The starting design was a 124-residue nanobody (VHH) modelled against a DUF3168 domain-containing protein from Alphaproteobacteria. All structures and outcomes described here were computed, and none was measured.

Target sequence: MEEELLALLSGAVAWRVSWGALGEDDSLPRAAIYRQGGERDHTMRGPAGMTSRVQIDCYGKTFAEAIGASRALRQALEGYRGGVILGAFLKSVRDDLPEDVGPLRRVSMIFSVVHRD

Starting design: QVQLVESGGGLVQAGGSLRLSCAASGRTSRISVMGWFRRAPGKEREFVATILTFNDRIFYTDSVKGRFTISRDHAKNTVSLQMNSLRPEDTAVYYCAALEPVRRGGGRYIEFYWGQGTRVTVSA

Folding the sequences together gives this model.
Amino acid sequence: MEEELLALLSGAVAWRVSWGALGEDDSLPRAAIYRQGGERDHTMRGPAGMTSRVQIDCYGKTFAEAIGASRALRQALEGYRGGVILGAFLKSVRDDLPEDVGPLRRVSMIFSVVHRD
Amino acid sequence: QVQLVESGGGLVQAGGSLRLSCAASGRTSRISVMGWFRRAPGKEREFVATILTFNDRIFYTDSVKGRFTISRDHAKNTVSLQMNSLRPEDTAVYYCAALEPVRRGGGRYIEFYWGQGTRVTVSA
């Protein structure tokens, strides 16, 4: 799942996307992908494979830049099916406070990604 | 490890067309994305069009949708960009790119391979 998601998102934009935080990279916009966890929940999902909670953090110099980055990645991921990824569903969007990222602006998205293991 | 060779750039009048081509050679089996990026004078590089090699999913930047068409020839390891209805704003150096997922230091990254660039100039 991780390599396919990284290729999909990196192919959709001209700026850096990584799994996990980039090191000393100061380029903007940029995005980092994290797996927050994964489990099988049942009631409204029925049977199936894995569902992972994936966080995507988009960084910009301005709020407009961070929002623009988040919308580009959302557009690429929502409705995508391919390889081992069976579907992706946006669960939440959060605008981070300036003190959390210093002079940068961050928009965090949480997706439920349904995939084969 | 991947070499990319572009062709097809040049000078064209506004409203005209050009077709760019890029041939990939070397270790290409791990390439997961191919496509085109451009850099206009005094501006940052932007993506133009990309295609995922494992399912042929295509992305375009908004300013070229409906005018540009990316295609791939699997047998020749080539990617092409048909550029129609060209505008002066499309003037840039166009770079072929290939993207390889790699693992480094416990992280997962994209390694970019770039062609030499081909100049496209659209005169008014």

Residues are numbered sequentially along each chain, not by an antibody scheme. The nanobody sat across the target's N-terminal helix and the loop after it. Its Val33 (CDR1) and Thr50 (CDR2) met the helix at Gly11, while its framework residues Phe37 and Phe47 covered target Ala14. CDR2 extended toward target Ala76 and Tyr80, and CDR3 reached the target strand containing Ser18 and Trp19. Each design was compared with the parent sequence, meaning the best one up to that point. All mutations were in the binder.

## Design 1: Leu99Tyr and Ile110Trp

Two aliphatic CDR3 residues became aromatic. Both had touched target Ser10, and Ile110 also lay against Leu6. The modelled interface deteriorated, and the parent sequence was kept. The variant could not be placed reliably on the target. Larger rings may have crowded the helix, although neither mutation was tested alone.

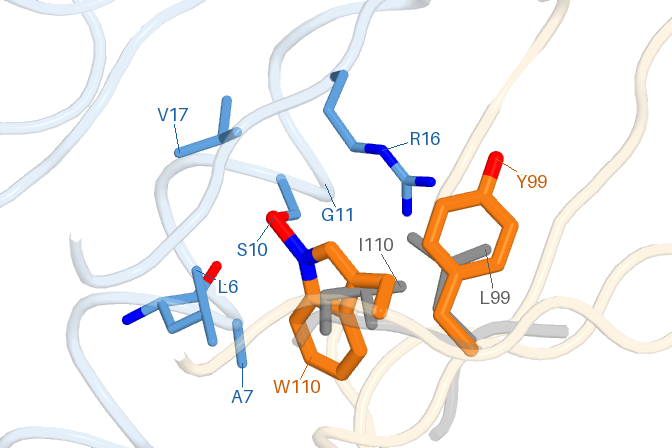
Leu99Tyr and Ile110Trp near target Leu6, Ser10 and Arg16, with old side chains in gray, new ones in orange and target residues in blue. The close-ups each come from a single predicted structure, whose polar contacts are dashed; the text goes by what most predictions agree on, which may be fewer bonds.

## Design 2: Thr50His

Thr50 in CDR2 had rested on target Gly11 and hydrogen-bonded to its backbone. Histidine gave a poorer modelled interface and was dropped. Its contacts were uncertain, but glycine allows a very close approach to a helix, and an imidazole ring probably needed more room than threonine.

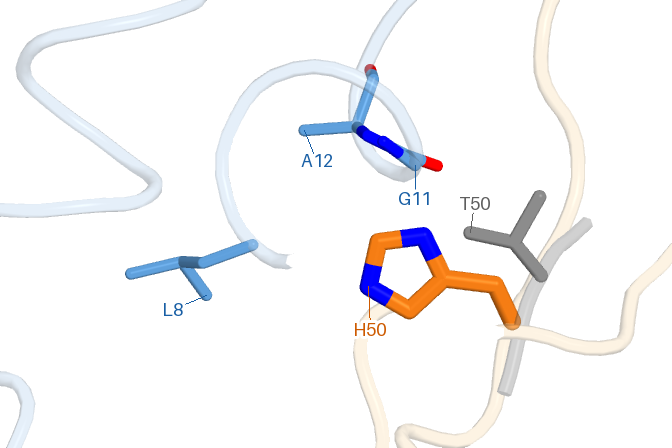
Thr50His beside target Leu8, Gly11 and Ala12.

## Design 3: Arg108Lys

In CDR3, Arg108 had contacted target Glu2 and Trp19, with a hydrogen bond between its backbone and that of Trp19. With lysine the modelled interface deteriorated, so arginine stayed. No dependable pose emerged, but the result suggested that a positive charge near Glu2 was not sufficient.

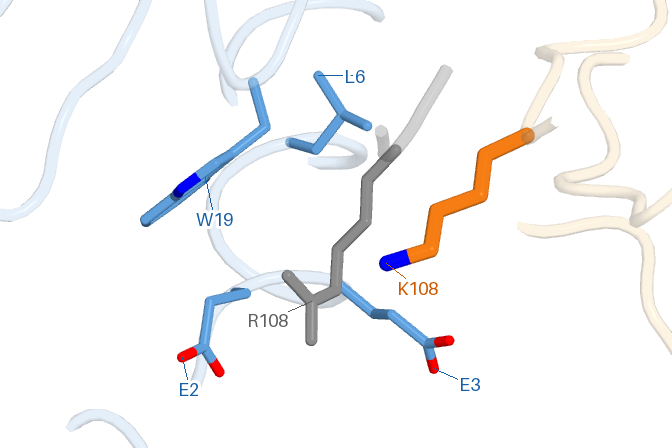
Arg108Lys laid onto the parent's pose, with target Glu2, Glu3, Leu6 and Trp19.

## Design 4: Phe54His and Asn55Ser

These CDR2 neighbors had different partners: Phe54 leaned on target Glu4 and Ala7, and Asn55 hydrogen-bonded to Tyr80. The pair of mutations worsened the modelled interface and was discarded. The new geometry was unresolved. Histidine offers less nonpolar surface and serine has a shorter reach, and either could have mattered.

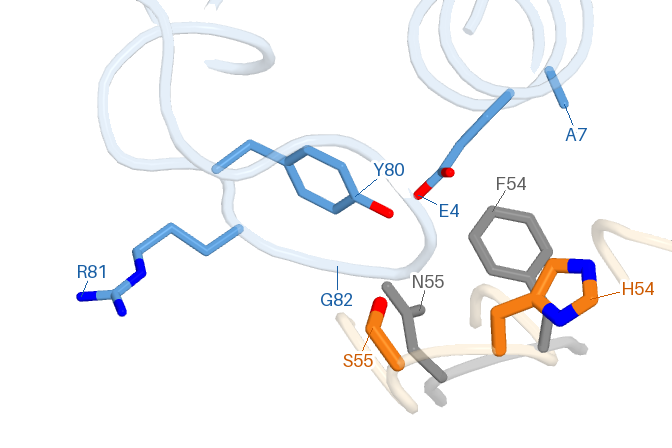
Phe54His and Asn55Ser near target Glu4, Ala7 and Tyr80.

## Design 5: Phe54Tyr

This mutation added a hydroxyl to the ring that had contacted target Glu4 and Ala7. The modelled interface deteriorated, leaving the parent sequence in place. There was no trustworthy pose to explain why, though the hydroxyl may have lacked space or a hydrogen-bonding partner.

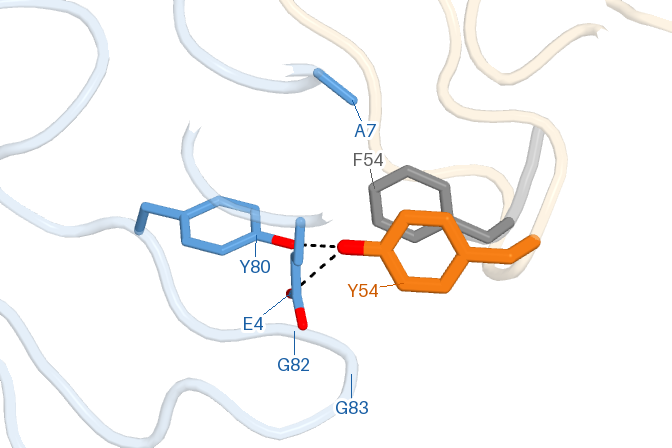
Phe54Tyr with target Glu4, Ala7, Tyr80 and Gly83.

## Design 6: Arg108Tyr

Tyrosine replaced the CDR3 arginine that lay against target Glu2 and Trp19. The modelled interface improved, and this design became the parent sequence. Tyr108 kept both contacts and the backbone hydrogen bond, and also reached target Glu3. Elsewhere, binder Phe47 lost contact with target Ala12 and Val13. Given the lysine result, an uncharged side chain with a broad surface plausibly suited the tryptophan and the glutamates' methylene groups better than a flexible cation.

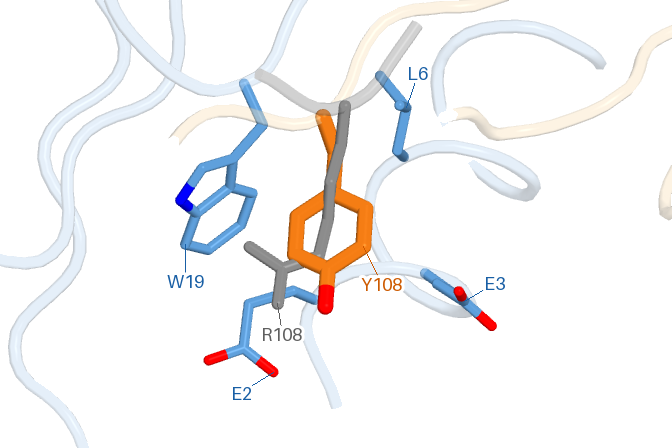
Arg108Tyr among target Glu2, Glu3, Leu6 and Trp19.

## Design 7: Phe59Val and Pro101His

Phe59 in CDR2 had spanned target Leu8, Ala12 and Ala76, and Pro101 in CDR3 had touched Glu3. Changing both degraded the modelled interface, and neither mutation was retained. The complex was not predicted reliably. Valine may have been too short to bridge the two helices, or losing proline may have loosened CDR3.

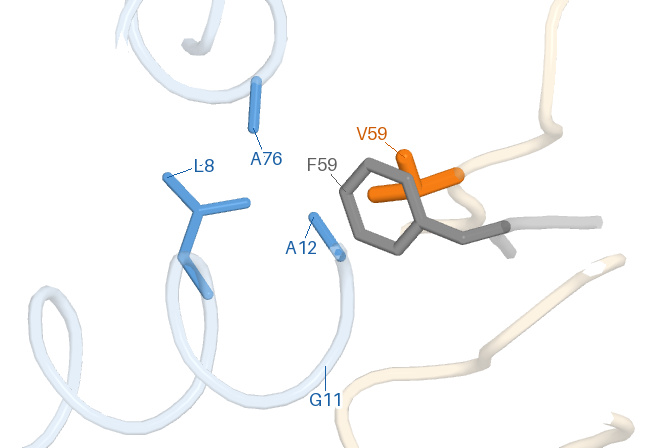
Phe59Val facing target Leu8, Ala12 and Ala76.

## Design 8: Phe54Asn and Tyr108Val

In the parent, Phe54 touched target Glu4, while Tyr108 contacted Glu2, Glu3 and Trp19. The modelled interface held about level, and the parent sequence stood.

Asn54 hydrogen-bonded to target Glu4 and Tyr80, and binder Asn55 and Arg57 gained bonds to the target backbone at Arg81 and Gln75, respectively. Val108 added target Leu6 but lost the backbone bond to Trp19, and its neighbors Tyr109 and Ile110 also shed contacts. Gains in CDR2 may have offset losses in CDR3.

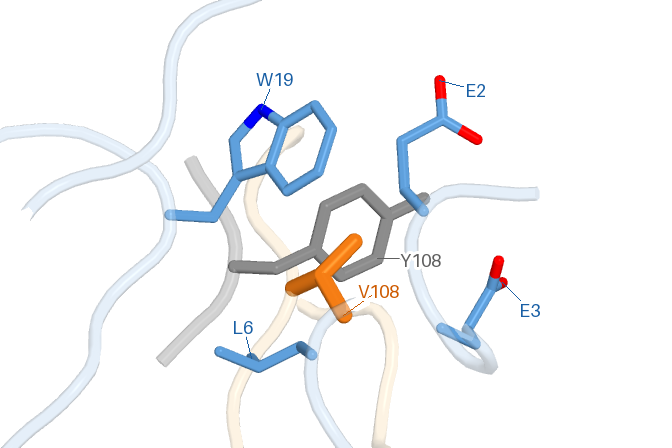
Tyr108Val with target Glu2, Glu3, Leu6 and Trp19.

## Design 9: Ser32Ile and Thr50Gln

Ser32 in CDR1 had only grazed target Ala7, whereas Thr50 hydrogen-bonded to the Gly11 backbone. The modelled interface deteriorated sharply, and both mutations were rejected. No credible placement was obtained. As with histidine, a longer residue at position 50 may not have fitted against the helix, although Ile32 could also have contributed.

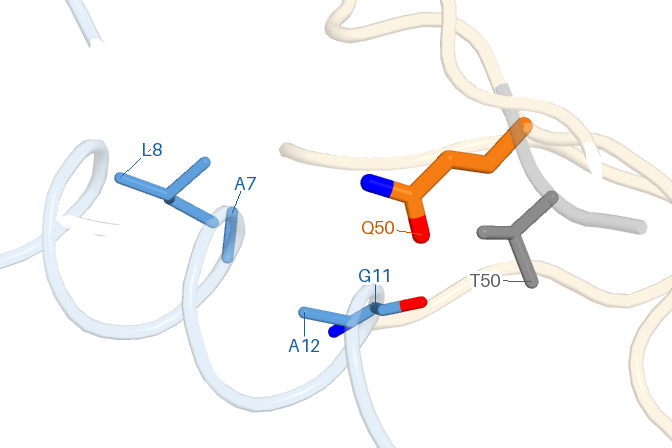
Thr50Gln beside target Ala7, Leu8, Gly11 and Ala12.

## Design 10: Ile110Asn

An amide replaced the nonpolar CDR3 side chain that had sat against target Leu6 and Ser10. This improved the modelled interface, and Asn110 joined Tyr108 in the parent sequence. Asparagine still touched Ser10 and now hydrogen-bonded to it. Binder Tyr109 gained contact with target Arg16 but lost a bond to the Ala21 backbone, and binder Phe112 reached Ala14. Giving the serine a polar partner was a likely benefit.

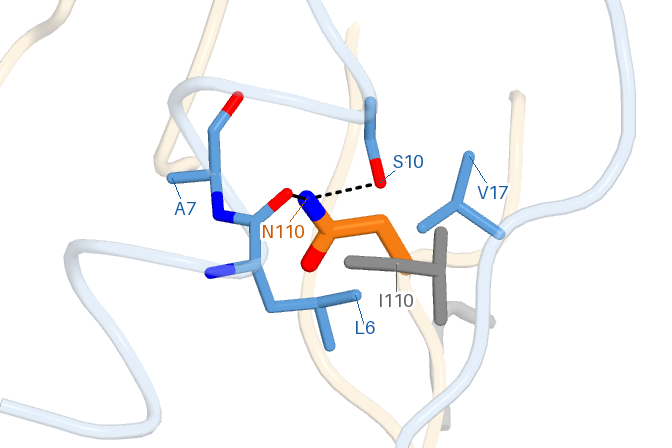
Ile110Asn near target Leu6, Ser10 and Val17.

## Design 11: Phe112Tyr

Phe112, late in CDR3, had rested on target Ala14. Tyrosine left the modelled interface essentially unchanged and was not adopted. It hydrogen-bonded to the target backbone at Ser10, Val13 and Trp15, and binder Leu52 gained contact with Ala7. The new bonds may only have repaid the cost of removing water from these polar groups.

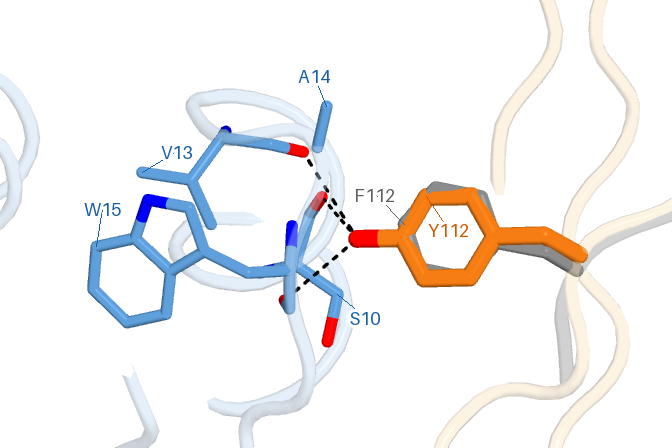
Phe112Tyr with target Ser10, Val13, Ala14 and Trp15.

## Design 12: Arg57Tyr and Tyr108Leu

Arg57 in CDR2 had contacted target Tyr80, and Tyr108 in this parent lay against Glu3, Leu6 and Trp19. The modelled interface improved, and both mutations were carried forward.

Tyr57 stayed against Tyr80 and added a hydrogen bond to the target's Gly79 backbone. Leu108 touched Glu2, Glu3, Leu6 and Trp19 while preserving the backbone bond. Binder Leu52 and Pro101 picked up target Ala7 and Glu3, respectively, and Phe112 lost Ala14. An anchored aromatic ring and a well-fitting aliphatic group could each have helped, but their effects were not separated.

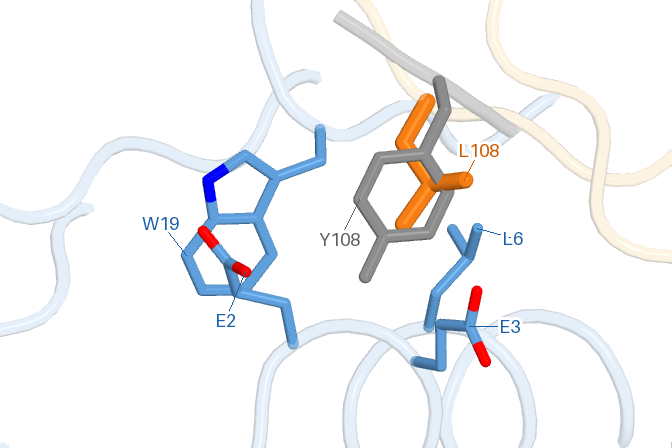
Tyr108Leu among target Glu2, Glu3, Leu6 and Trp19.

## Design 13: Tyr57His

A smaller ring replaced the tyrosine that engaged target Gly79 and Tyr80. The modelled interface was about as good as before, and Tyr57 remained. His57 kept the Tyr80 contact without the Gly79 bond. Meanwhile, binder Asn110 lost target Leu6 but gained bonds to the backbone of Trp15 and Val17, which may have compensated.

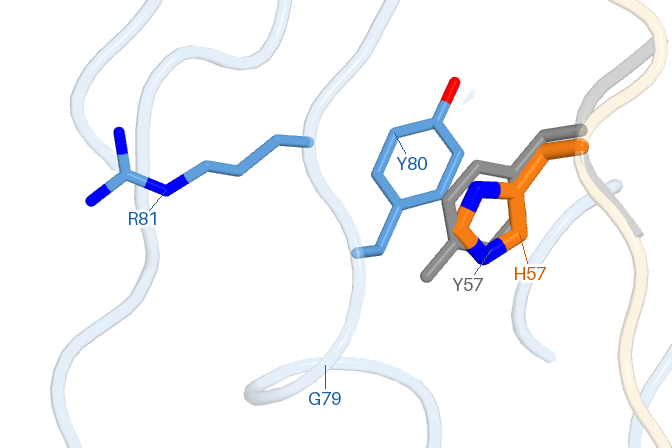
Tyr57His beside target Gly79, Tyr80 and Arg81.

## Design 14: Asn110Ile and Phe112Tyr

Asn110 had touched and hydrogen-bonded to target Leu6 and Ser10, with its own backbone bonded to Arg16. Phe112 only skimmed Ser10 and Trp15. Together the mutations improved the modelled interface, giving a new parent sequence.

Ile110 gave up the side-chain hydrogen bonds but retained both contacts and the Arg16 bond. Tyr112 lay against Arg16, and binder Leu52 lost Ala7. Isoleucine had earlier trailed asparagine, and Phe112Tyr alone had been neutral, so the benefit probably depended on their combination or on the intervening mutations. The contacts did not settle which.

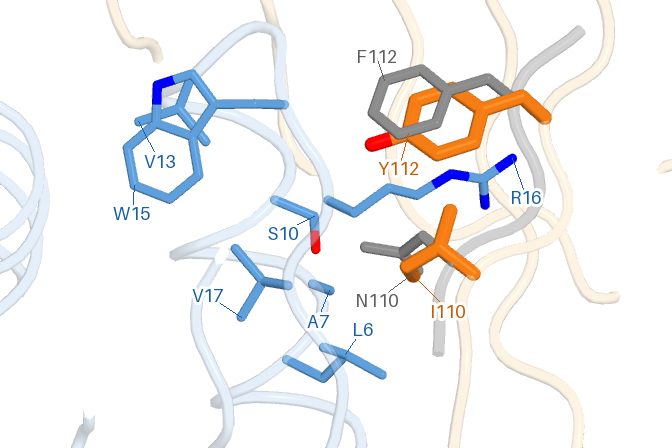
Asn110Ile and Phe112Tyr near target Leu6, Ser10, Trp15 and Arg16.

## Design 15: Leu52Val and Tyr109Asn

Leu52 in CDR2 had bridged target Leu8 and Tyr80, and Tyr109 in CDR3 had covered Ser18. The modelled interface deteriorated, and the parent sequence was retained. Val52 reached only Leu8, and Asn109 made just marginal contact with Leu6 and Ser18. Binder Phe54 exchanged target Ala7 for Gly83. Reduced coverage by one or both smaller side chains was the likely cause.

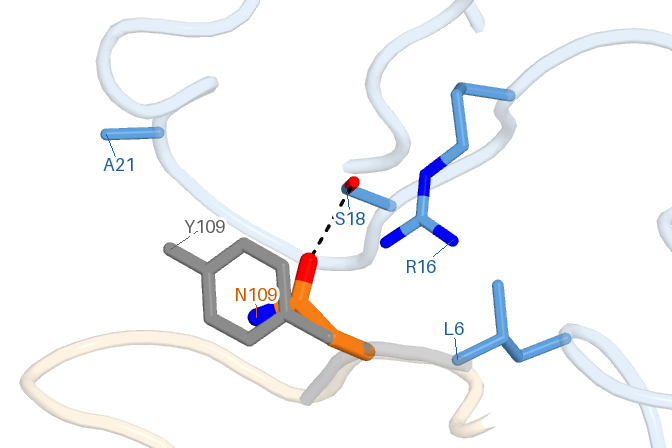
Tyr109Asn with target Leu6, Arg16, Ser18 and Ala21.

## Overall best design and target preferences

Design 14 ranked highest, with a confidently modelled interface far better than that of the start. It differed from the starting design by Arg57Tyr, Arg108Leu and Phe112Tyr.

Final sequence: QVQLVESGGGLVQAGGSLRLSCAASGRTSRISVMGWFRRAPGKEREFVATILTFNDYIFYTDSVKGRFTISRDHAKNTVSLQMNSLRPEDTAVYYCAALEPVRRGGGLYIEYYWGQGTRVTVSA

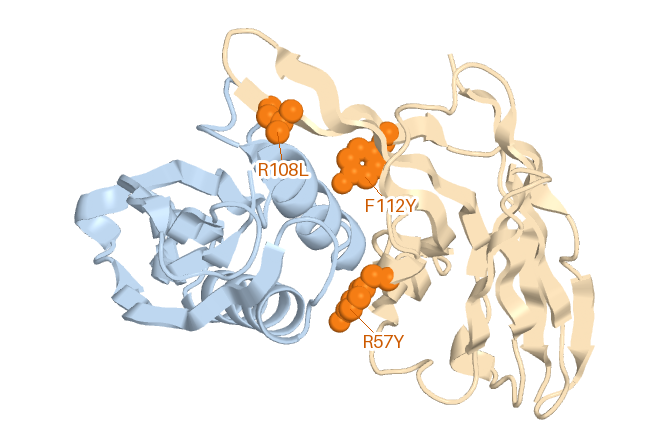
The whole final complex, with the target pale blue, the binder pale orange and the side chains from Arg57Tyr, Arg108Leu and Phe112Tyr as orange spheres.

The predictions favored a largely nonpolar surface over the target's first helix and following loop, supplied by binder Val33, Phe37, Phe47, Leu52, Phe54, Phe59 and Leu99, though most of these were not tested individually. Small, polar Thr50 bonded to the backbone at target Gly11, while Asn55 and Tyr57 engaged the Gly79 and Tyr80 region. Histidine served about as well at position 57.

In CDR3, they favored an uncharged side chain such as leucine or tyrosine at position 108, with its backbone paired to target Trp19. Position 110 accepted asparagine or isoleucine depending on context, and the best design combined Ile110 with Tyr112 against target Arg16.

The predictions argued against larger residues at position 50, lysine at 108 and tyrosine at 54. Paired mutations also cautioned against enlarging positions 99 and 110 or shrinking 52, 59 and 109. Extra hydrogen bonds alone did not reliably improve the modelled interface.